# Mutating an antibody Fv against the thioesterase PaaD

The target is the bacterial phenylacetic acid degradation protein PaaD, a thioesterase.

Target sequence: MDNILEEMSKDIFAKYVGIEILKAEAGTAEARLKIDEHHLNALGIVQGGAIFTLADSTLAAASNSREGTAIAVNVSITYCQAAGLGILTARAKEVSLNRKIATYLVEVTDEKDNLIAMFQGTVYRKQ

Starting Fv, numbered sequentially along each chain: VH: QVQLVQSGAEVKKPGASVKVSCKASGYTFTKHAMHWVRQAPGQGLEWIGYIPPRGDPTYYNQKFKNRVTMTRDTSTSTAYMELSRLRSEDTAVYYCARLAFAKPTGSAIFDIWGQGTTLTVSS VL: DIQMTQSPSSLSASVGDRVTITCKASQSLSYQGKNYLNWYQQKPGKAPKLLIYAASSLQSGVPSRFSGSGSGTDFTLTISPVQAEDFATYYCQQTLMTPFTFGAGTKLELK

Predicted structure:
């Protein structure tokens, strides 16, 4: 539990963006991102890449909370509505776990529980 | 010469509505969110909500849910805040405040404020 | 909602004094080493003016006699030395999460 959080904290890019993994265990994870002005695009809403990074980091935490190493091989994201200042939260759940392949859903929500994005990721599991 | 100029004082009865305007000049209106803050007589500041540069979605303090509407008109560089079903406790000075354009420091700041619009709600 | 508690509610000082105003948040305002706390000055009949952002960063055009410090839940605005134009009300504000709440204010008065 604390070991996976420590391992995820070594992701220099996620840290640069501002991703914080809150918990990860048994194929689940929760992470957050405090949105500052430097996360905003030219239109003053949260840049899609920041939302993607939050979801992708949460996938990595969830999949690597299992034994072995998991590497994302395919991901898809749908941006459901614009996001603004405050905190975004991502929650990953495991929808399929096989010996070599696992699939996860990640929901990104704002402080009012509005759905900001849906993300699906498939990982390759190494022993 | 960046400034926000607000509409004049209003006197309203309970149950009415008020719409306050905030006209921006000296900067690119469409690059900054607009926040609204109020201050009751002899009291502190209370955040009401904000409207992003695109105008949508708006974000409101839950305290004002279903009574506040924020809009903006990019052709006139003007933001608006409308408060409905007014009560005597809505008596306050209402300010618009510009969200500063983002800097690497990562802090949200209100760098330019309007002069305030006094609303008096009394029977 | 994050509650912001300022103290004292008022204080008296003379020109040349060092004054300290405190602000306490009901939960930590720290996120990855940054503190989401601003300080504003407000004179009677005027809009608030930003002094300090990110707990300790001085806004452009604000005199260096103003300084901010603290982290987590406890923050301090220091004015040293106090000048005649500094007699005003001071507010802290958290910007970590919505609603972005303010403290109740501290009035600095001439002794």

All structures and outcomes here are computed predictions, not experimental measurements.

## Mutant 1: light Y31N

Q: Light Tyr31, in CDR-L1, hydrogen-bonds to the backbone of target Gly18, Arg32 and Lys34, and lies against Glu20, Arg32, Leu33 and Lys34. What's the verdict on light Y31N?

A: Unfavourable, with much weaker predicted binding than the starting design. No reliable binding pose emerges. Asparagine can form hydrogen bonds, but it is probably too short to reach these partners and has no ring to pack with.

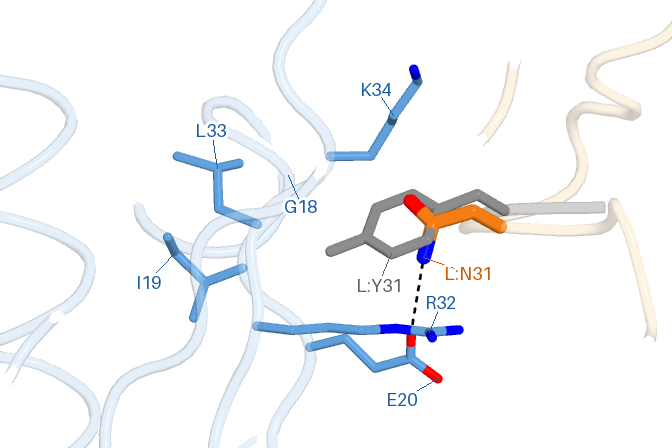
Light Y31N near target Gly18, Arg32 and Lys34, with the old side chain gray, the new one orange and target residues blue. The close-ups each come from a single predicted structure, whose polar contacts are dashed; only those that persist from model to model count as bonds in the text.

## Mutant 2: light Y31W

Q: Light Y31W gives the same position a larger ring. Is binding increased, decreased or unchanged?

A: Decreased, and sharply, the prediction says. The complex is again uncertain. An aromatic ring alone seems insufficient, perhaps because tryptophan is bulkier and lacks the hydroxyl that tyrosine offers the target backbone.

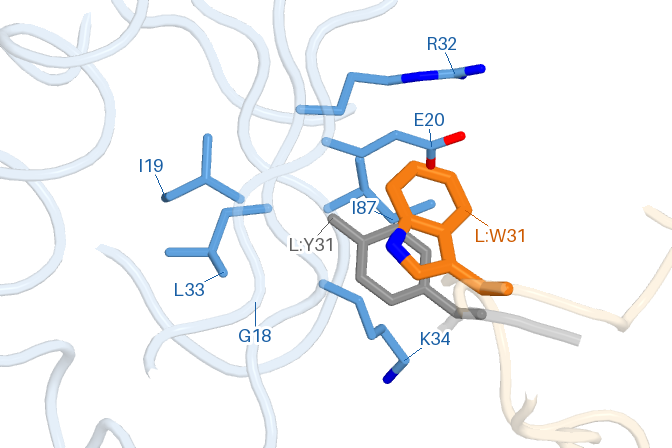
Light Y31W with target Gly18, Glu20, Arg32 and Lys34.

## Mutant 3: light M97I

Q: Light Met97, in CDR-L3, rests against target Glu111. Is light M97I better, worse or the same as the incumbent for binding?

A: Worse, as modelled, so the starting design stays. The pose is too uncertain to show new contacts. Isoleucine branches next to the backbone and may fit this loop less easily than flexible methionine.

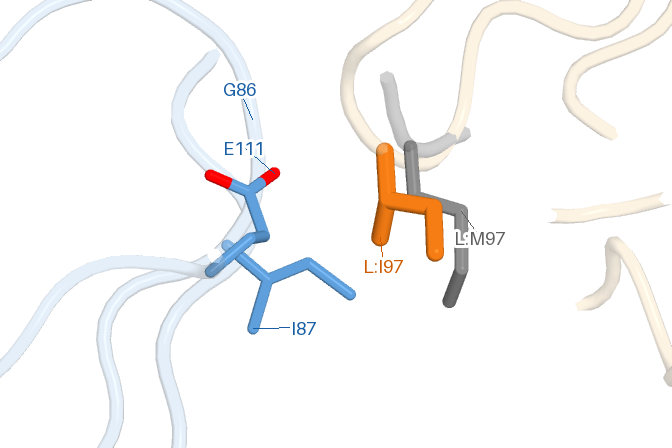
Light M97I beside target Ile87 and Glu111.

## Mutant 4: heavy Y59H / light K34N

Q: Heavy Tyr59, in CDR-H2, touches target Gly84 and hydrogen-bonds to its backbone. Light Lys34, in CDR-L1, only grazes target Asp36 and His38. Would heavy Y59H / light K34N hurt binding?

A: No, it is predicted to help a great deal, and this mutant becomes the incumbent. Heavy His59 just brushes target Gly84, and light Asn34 has no lasting target contact. Elsewhere, heavy Tyr50 and Phe101 settle against target Leu85 as heavy Leu99 leaves it, and Phe101 also reaches target Glu37. The benefit may come from this repacking, but neither mutation can be credited alone.

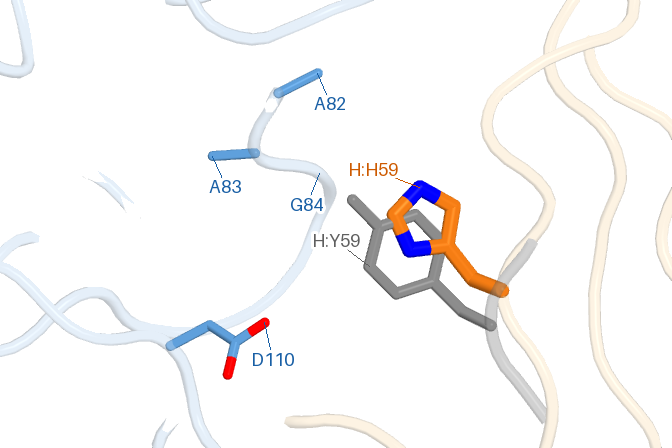
Heavy Y59H beside target Ala82, Ala83 and Gly84.

## Mutant 5: heavy R54F / light Y31K / light M97Y

Q: Heavy Arg54 leans on target Leu43, light Tyr31 bonds to the target backbone, and light Met97 meets target Glu111. Is heavy R54F / light Y31K / light M97Y worth pursuing?

A: No, it is predicted to bind far worse, with no dependable pose. Losing light Tyr31 could be enough, judging by mutants 1 and 2, although the two new rings may add to the damage.

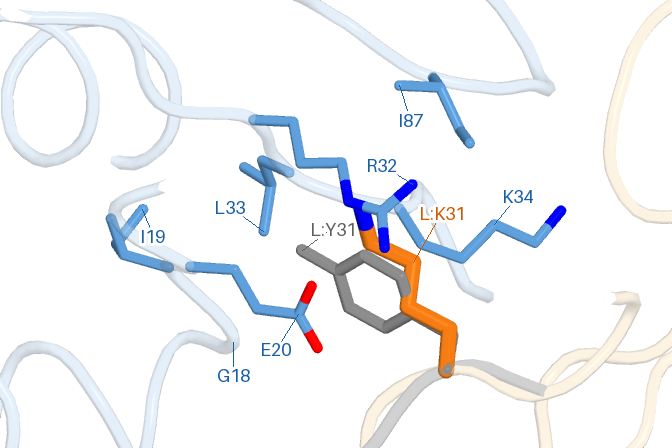
Light Y31K overlaid on the earlier design's pose, near target Glu20, Arg32 and Lys34.

## Mutant 6: heavy P53Q / heavy H59Y / light M97Q

Q: In the incumbent, heavy Pro53 has no consistent target contact, heavy His59 skims target Gly84, and light Met97 touches target Glu111. What's the verdict on heavy P53Q / heavy H59Y / light M97Q?

A: Favourable: predicted binding improves, and all three are carried forward. Heavy Gln53 lies against target Leu43. The restored heavy Tyr59 covers target Ala83 and Gly84 and regains its hydrogen bond, while light Gln97 keeps the Glu111 contact.

Heavy Pro52 and Arg54 also pick up target Ile45, and Arg54 bonds backbone to backbone with target Leu43. Removing a rigid proline may let CDR-H2 fit this target loop more closely, though the three effects cannot be separated.

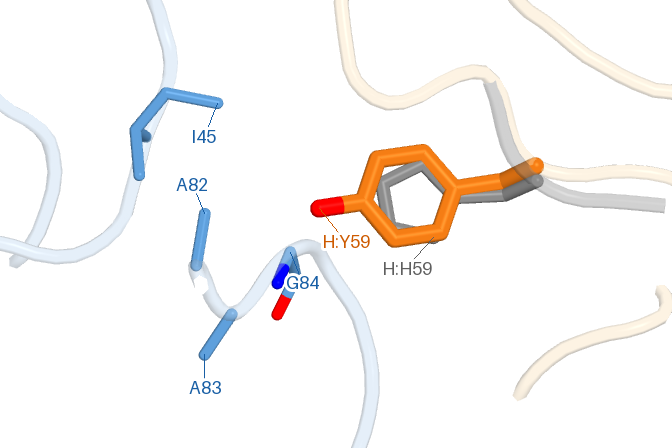
Heavy H59Y with target Ile45, Ala83 and Gly84.

## Mutant 7: heavy F101Y / light Q97K

Q: Heavy Phe101, in CDR-H3, nestles against target Glu37, Leu40 and Leu85, and light Gln97 against target Glu111. Does heavy F101Y / light Q97K leave binding increased, decreased or unchanged?

A: Greatly decreased, by prediction. Heavy Tyr101 only grazes target Glu37, while light Lys97 touches target Ile87 and Glu111. Heavy Leu99 loses a contact it had recovered with target Leu85, and heavy Gly106 loses its backbone bond to Glu37. An added hydroxyl may be unwelcome beside the leucines and shift CDR-H3, but the lysine could also be responsible.

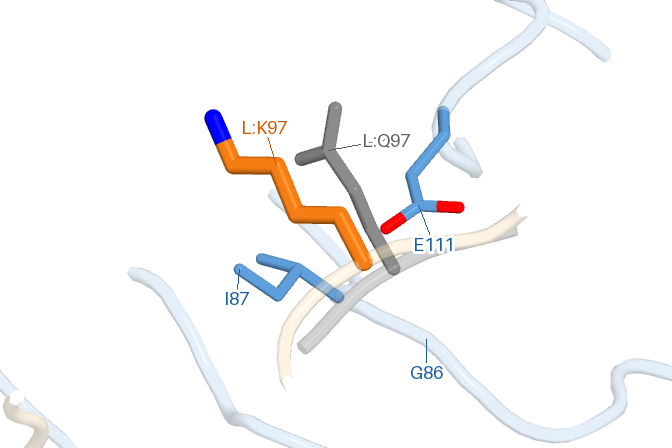
Light Q97K beside target Ile87 and Glu111.

## Mutant 8: heavy G106I

Q: Heavy Gly106, in CDR-H3, shares a backbone-to-backbone hydrogen bond with target Glu37. Is heavy G106I better, worse or the same as the incumbent?

A: Worse, in the prediction. The isoleucine touches target Asp36, but the hydrogen bond is gone. Glycine probably permits a close approach or a loop shape that a branched side chain does not.

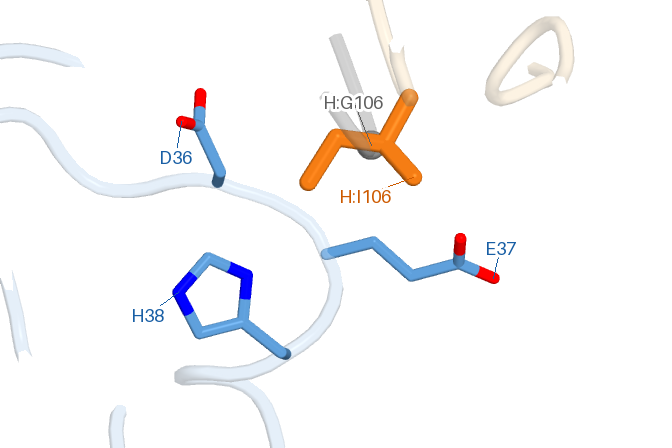
Heavy G106I with target Asp36, Glu37 and His38.

## Mutant 9: light Y36R/T98I

Q: Light Tyr36 lies against target Lys34 and Asp36 and hydrogen-bonds to the latter. Light Thr98 brushes target Leu85, Glu111 and Lys112. Would light Y36R/T98I hurt binding?

A: Yes, it's predicted to hurt badly, leaving no trustworthy pose. Arginine might seem a natural partner for an aspartate, but it also brings positive charge near target Lys34 and removes a ring. That is a plausible cause, though T98I may contribute.

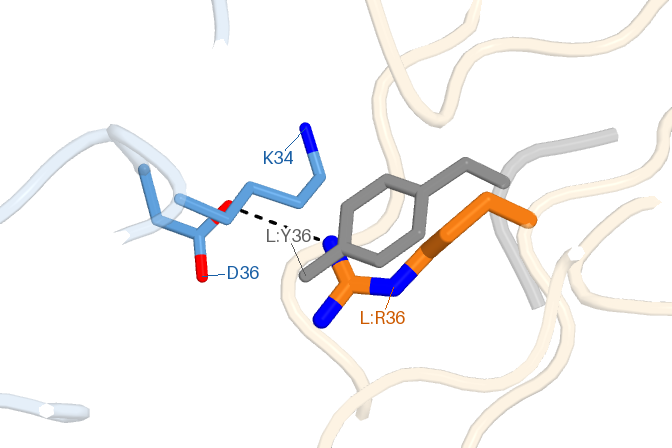
Light Y36R beside target Lys34 and Asp36.

## Mutant 10: heavy Y50E/P57R/F101D

Q: Heavy Tyr50 contacts target Leu85 and bonds to its backbone, heavy Pro57 sits on target Ala82, and heavy Phe101 meets target Glu37, Leu40 and Leu85. Is heavy Y50E/P57R/F101D worth pursuing?

A: No, its computed binding is far worse, and the Fv cannot be placed with confidence. The mutations put charges against largely nonpolar surface, which probably makes it costly to bury. The new aspartate may also repel target Glu37.

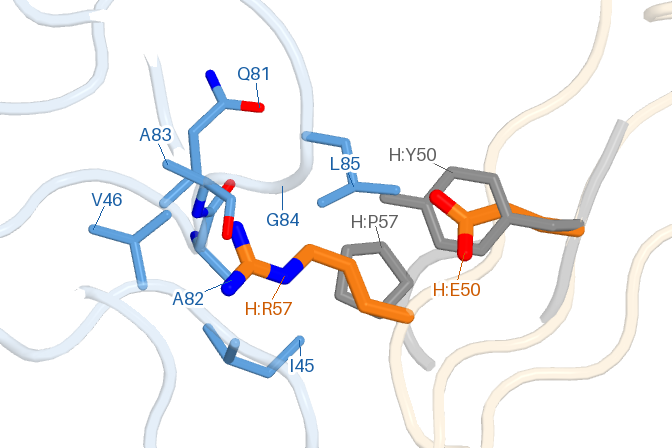
Heavy P57R and Y50E overlaid on the earlier design's pose, near target Ala82, Gly84 and Leu85.

## Mutant 11: heavy T30E / heavy L99E / light Y36W

Q: Heavy Thr30 skims target Ala42, heavy Leu99 touches target Leu85, and light Tyr36 engages target Lys34 and Asp36. What's the verdict on heavy T30E / heavy L99E / light Y36W?

A: Unfavourable, with much weaker binding expected and no clear pose. A glutamate beside target Leu85 and the loss of tyrosine's hydrogen bond to Asp36 are both reasonable suspects, but neither is tested alone.

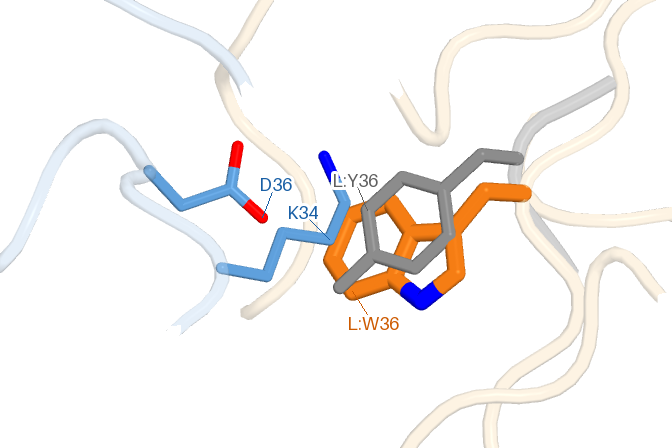
Light Y36W beside target Lys34 and Asp36.

## Mutant 12: light Y31S/Q32Y/Q97I

Q: Light Tyr31 holds its backbone hydrogen bonds, light Gln32 contacts target Gly18 and Glu20, and light Gln97 meets target Glu111. With light Y31S/Q32Y/Q97I, is binding increased, decreased or unchanged?

A: Decreased, by a large predicted margin, and the pose is unresolved. Serine keeps a hydroxyl but presumably lacks the reach to use it here. Isoleucine at light position 97 already fares poorly alone, so little can be concluded about Q32Y.

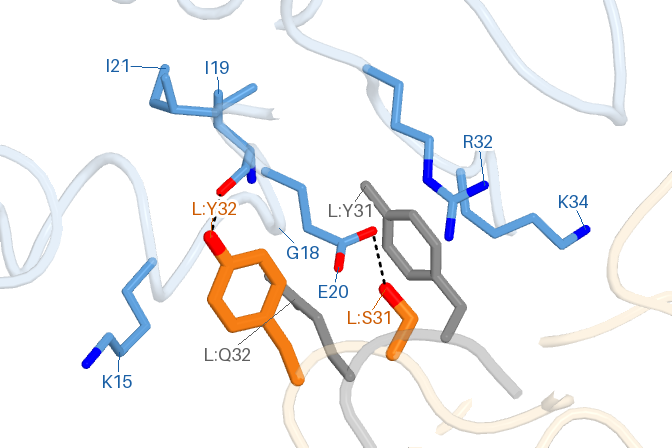
Light Y31S and Q32Y with target Gly18, Glu20, Arg32 and Lys34.

## Mutant 13: heavy A100N

Q: Heavy Ala100, in CDR-H3, makes no persistent contact with the target. Is heavy A100N better, worse or the same as the incumbent?

A: Better, as modelled, and it becomes the new incumbent. The asparagine has no regular target partner either, so contacts do not explain the gain. It might steady the loop between heavy Leu99 and Phe101, but that is conjecture.

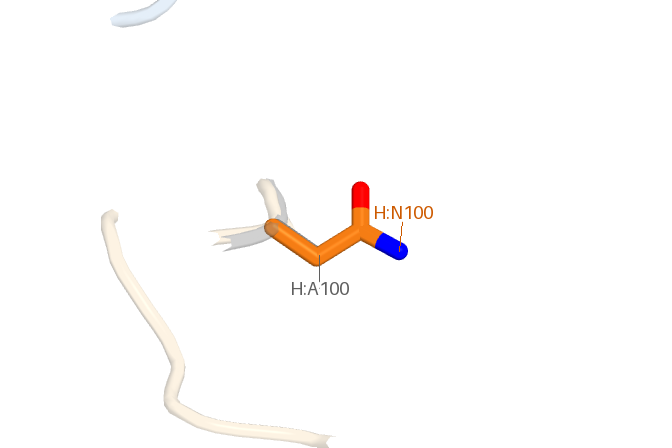
Heavy A100N, with no target residue close enough to be drawn.

## Mutant 14: heavy Q53N / light Q32T

Q: Heavy Gln53 rests on target Leu43. Light Gln32 now touches target Gly18 and hydrogen-bonds to the Ile19 backbone. Would heavy Q53N / light Q32T hurt binding?

A: No, the prediction shows no real effect, and the incumbent stays. Heavy Asn53 still touches target Leu43 and adds hydrogen bonds to the backbone of Ala42 and Leu43. However, heavy Arg54 loses its Leu43 bond and Ile45 contact, and light Thr32 only skims target Gly18. The gains and losses seem to cancel.

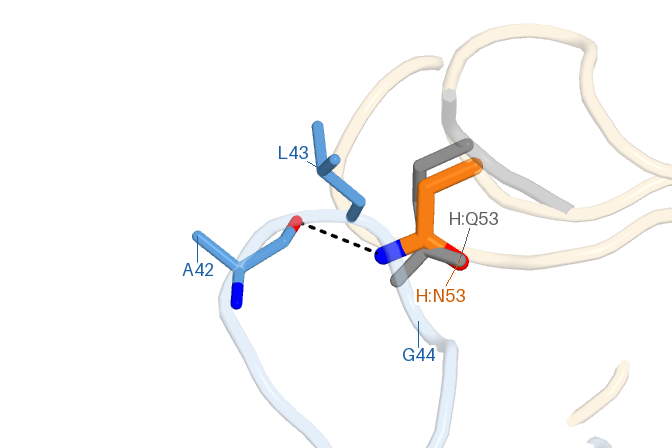
Heavy Q53N with target Ala42, Leu43 and Gly44.

## Mutant 15: heavy Y50F/R54M/F101R

Q: Heavy Tyr50 bonds to the backbone of target Leu85, heavy Arg54 lies along target Leu43 and Ile45, and heavy Phe101 covers target Glu37, Leu40 and Leu85. Is heavy Y50F/R54M/F101R worth pursuing?

A: No, it is expected to bind far worse, and no convincing pose appears. Y50F removes a hydrogen-bonding hydroxyl, and F101R puts a charge beside two leucines. Either could undermine the contact with target Leu85, and the role of R54M is unknown.

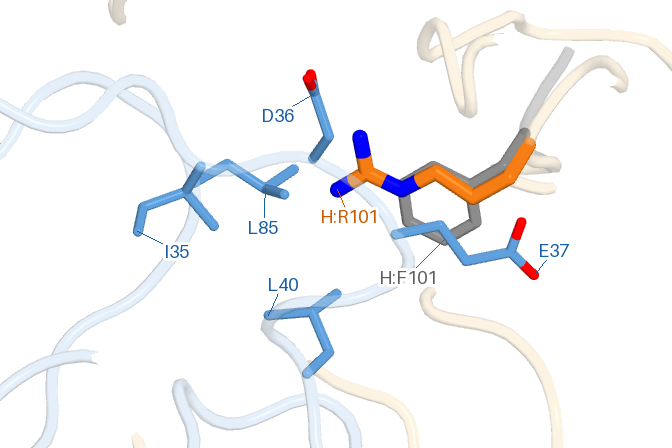
Heavy F101R overlaid on the earlier design's pose, near target Glu37, Leu40 and Leu85.

## Mutant 16: light T98L

Q: Light Thr98, in CDR-L3, hydrogen-bonds through its backbone to target Glu111. What's the verdict on light T98L?

A: Neutral. Predicted binding is about the same, so the mutation is not kept. The hydrogen bond survives, presumably because it needs no particular side chain, and the leucine reaches target Leu85. Light Gln32 also gains contacts with target Glu20, and light Gln97 with target Ile87, without evident benefit.

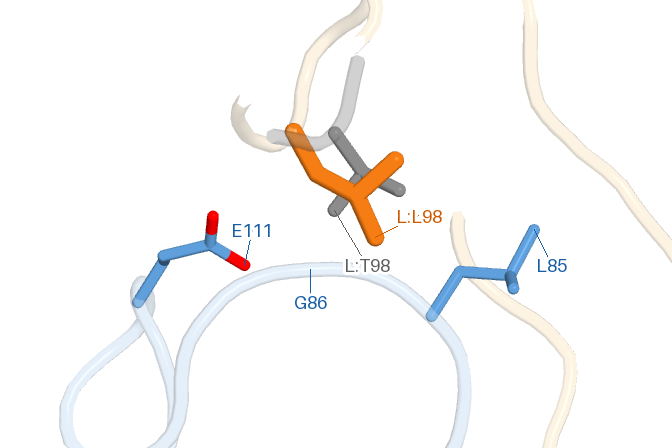
Light T98L with target Leu85, Gly86 and Glu111.

## Mutant 17: heavy F101K

Q: Heavy F101K replaces the ring lying against target Glu37, Leu40 and Leu85. Is binding increased, decreased or unchanged?

A: Strongly decreased, according to the prediction. The lysine keeps contact with Glu37 but loses both leucines, and heavy Pro52 slips off target Ile45. This single mutation suggests that covering the nonpolar patch matters more than offering Glu37 an opposite charge.

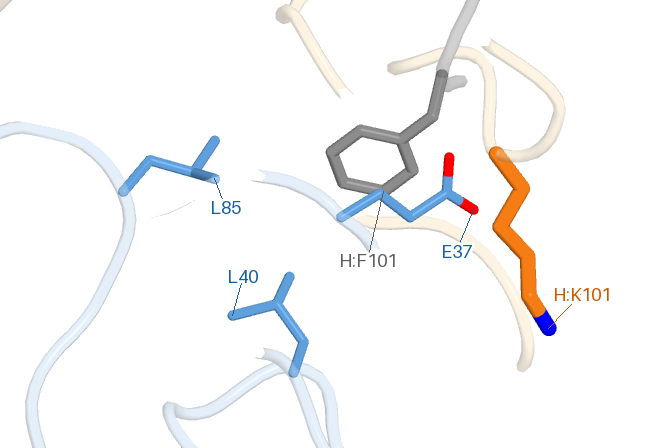
Heavy F101K with target Glu37, Leu40 and Leu85.

## The best design

Mutant 13 is the best overall, with a confidently modelled interface and far better predicted binding than the start. It carries heavy P53Q/A100N and light K34N/M97Q, with heavy position 59 back at its original tyrosine.

Final sequence: VH: QVQLVQSGAEVKKPGASVKVSCKASGYTFTKHAMHWVRQAPGQGLEWIGYIPQRGDPTYYNQKFKNRVTMTRDTSTSTAYMELSRLRSEDTAVYYCARLNFAKPTGSAIFDIWGQGTTLTVSS VL: DIQMTQSPSSLSASVGDRVTITCKASQSLSYQGNNYLNWYQQKPGKAPKLLIYAASSLQSGVPSRFSGSGSGTDFTLTISPVQAEDFATYYCQQTLQTPFTFGAGTKLELK

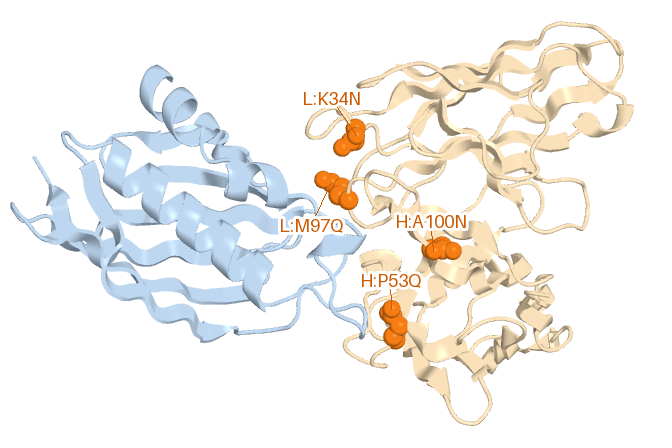
The whole final complex, with the target pale blue, the binder pale orange and side chains that differ from the start as orange spheres.

## What this target wants

On the light chain, the predictions favour tyrosine at position 31, where it reaches the backbone of target Gly18, Arg32 and Lys34. Neither a smaller polar residue nor a larger ring substitutes. Light Tyr36 also looks worth keeping against target Lys34 and Asp36, though it is only changed alongside other mutations. Light position 97 accepts flexible, uncharged methionine or glutamine beside target Glu111, and position 98 takes threonine or leucine.

On the heavy chain, they favour uncharged packing around target Leu40 and Leu85. The evidence is clearest for Phe101, with Tyr50 and Leu99 in supporting roles. Heavy Gly106, Arg54 and Tyr59 add hydrogen bonds to the backbone of target Glu37, Leu43 and Gly84, respectively.

The predictions argue against charges near the target's leucine patch, isoleucine at light 97 or heavy 106, and replacing light Tyr31. They favour preserving these main contacts while varying residues that scarcely touch the target, which is where three of the four retained mutations arise.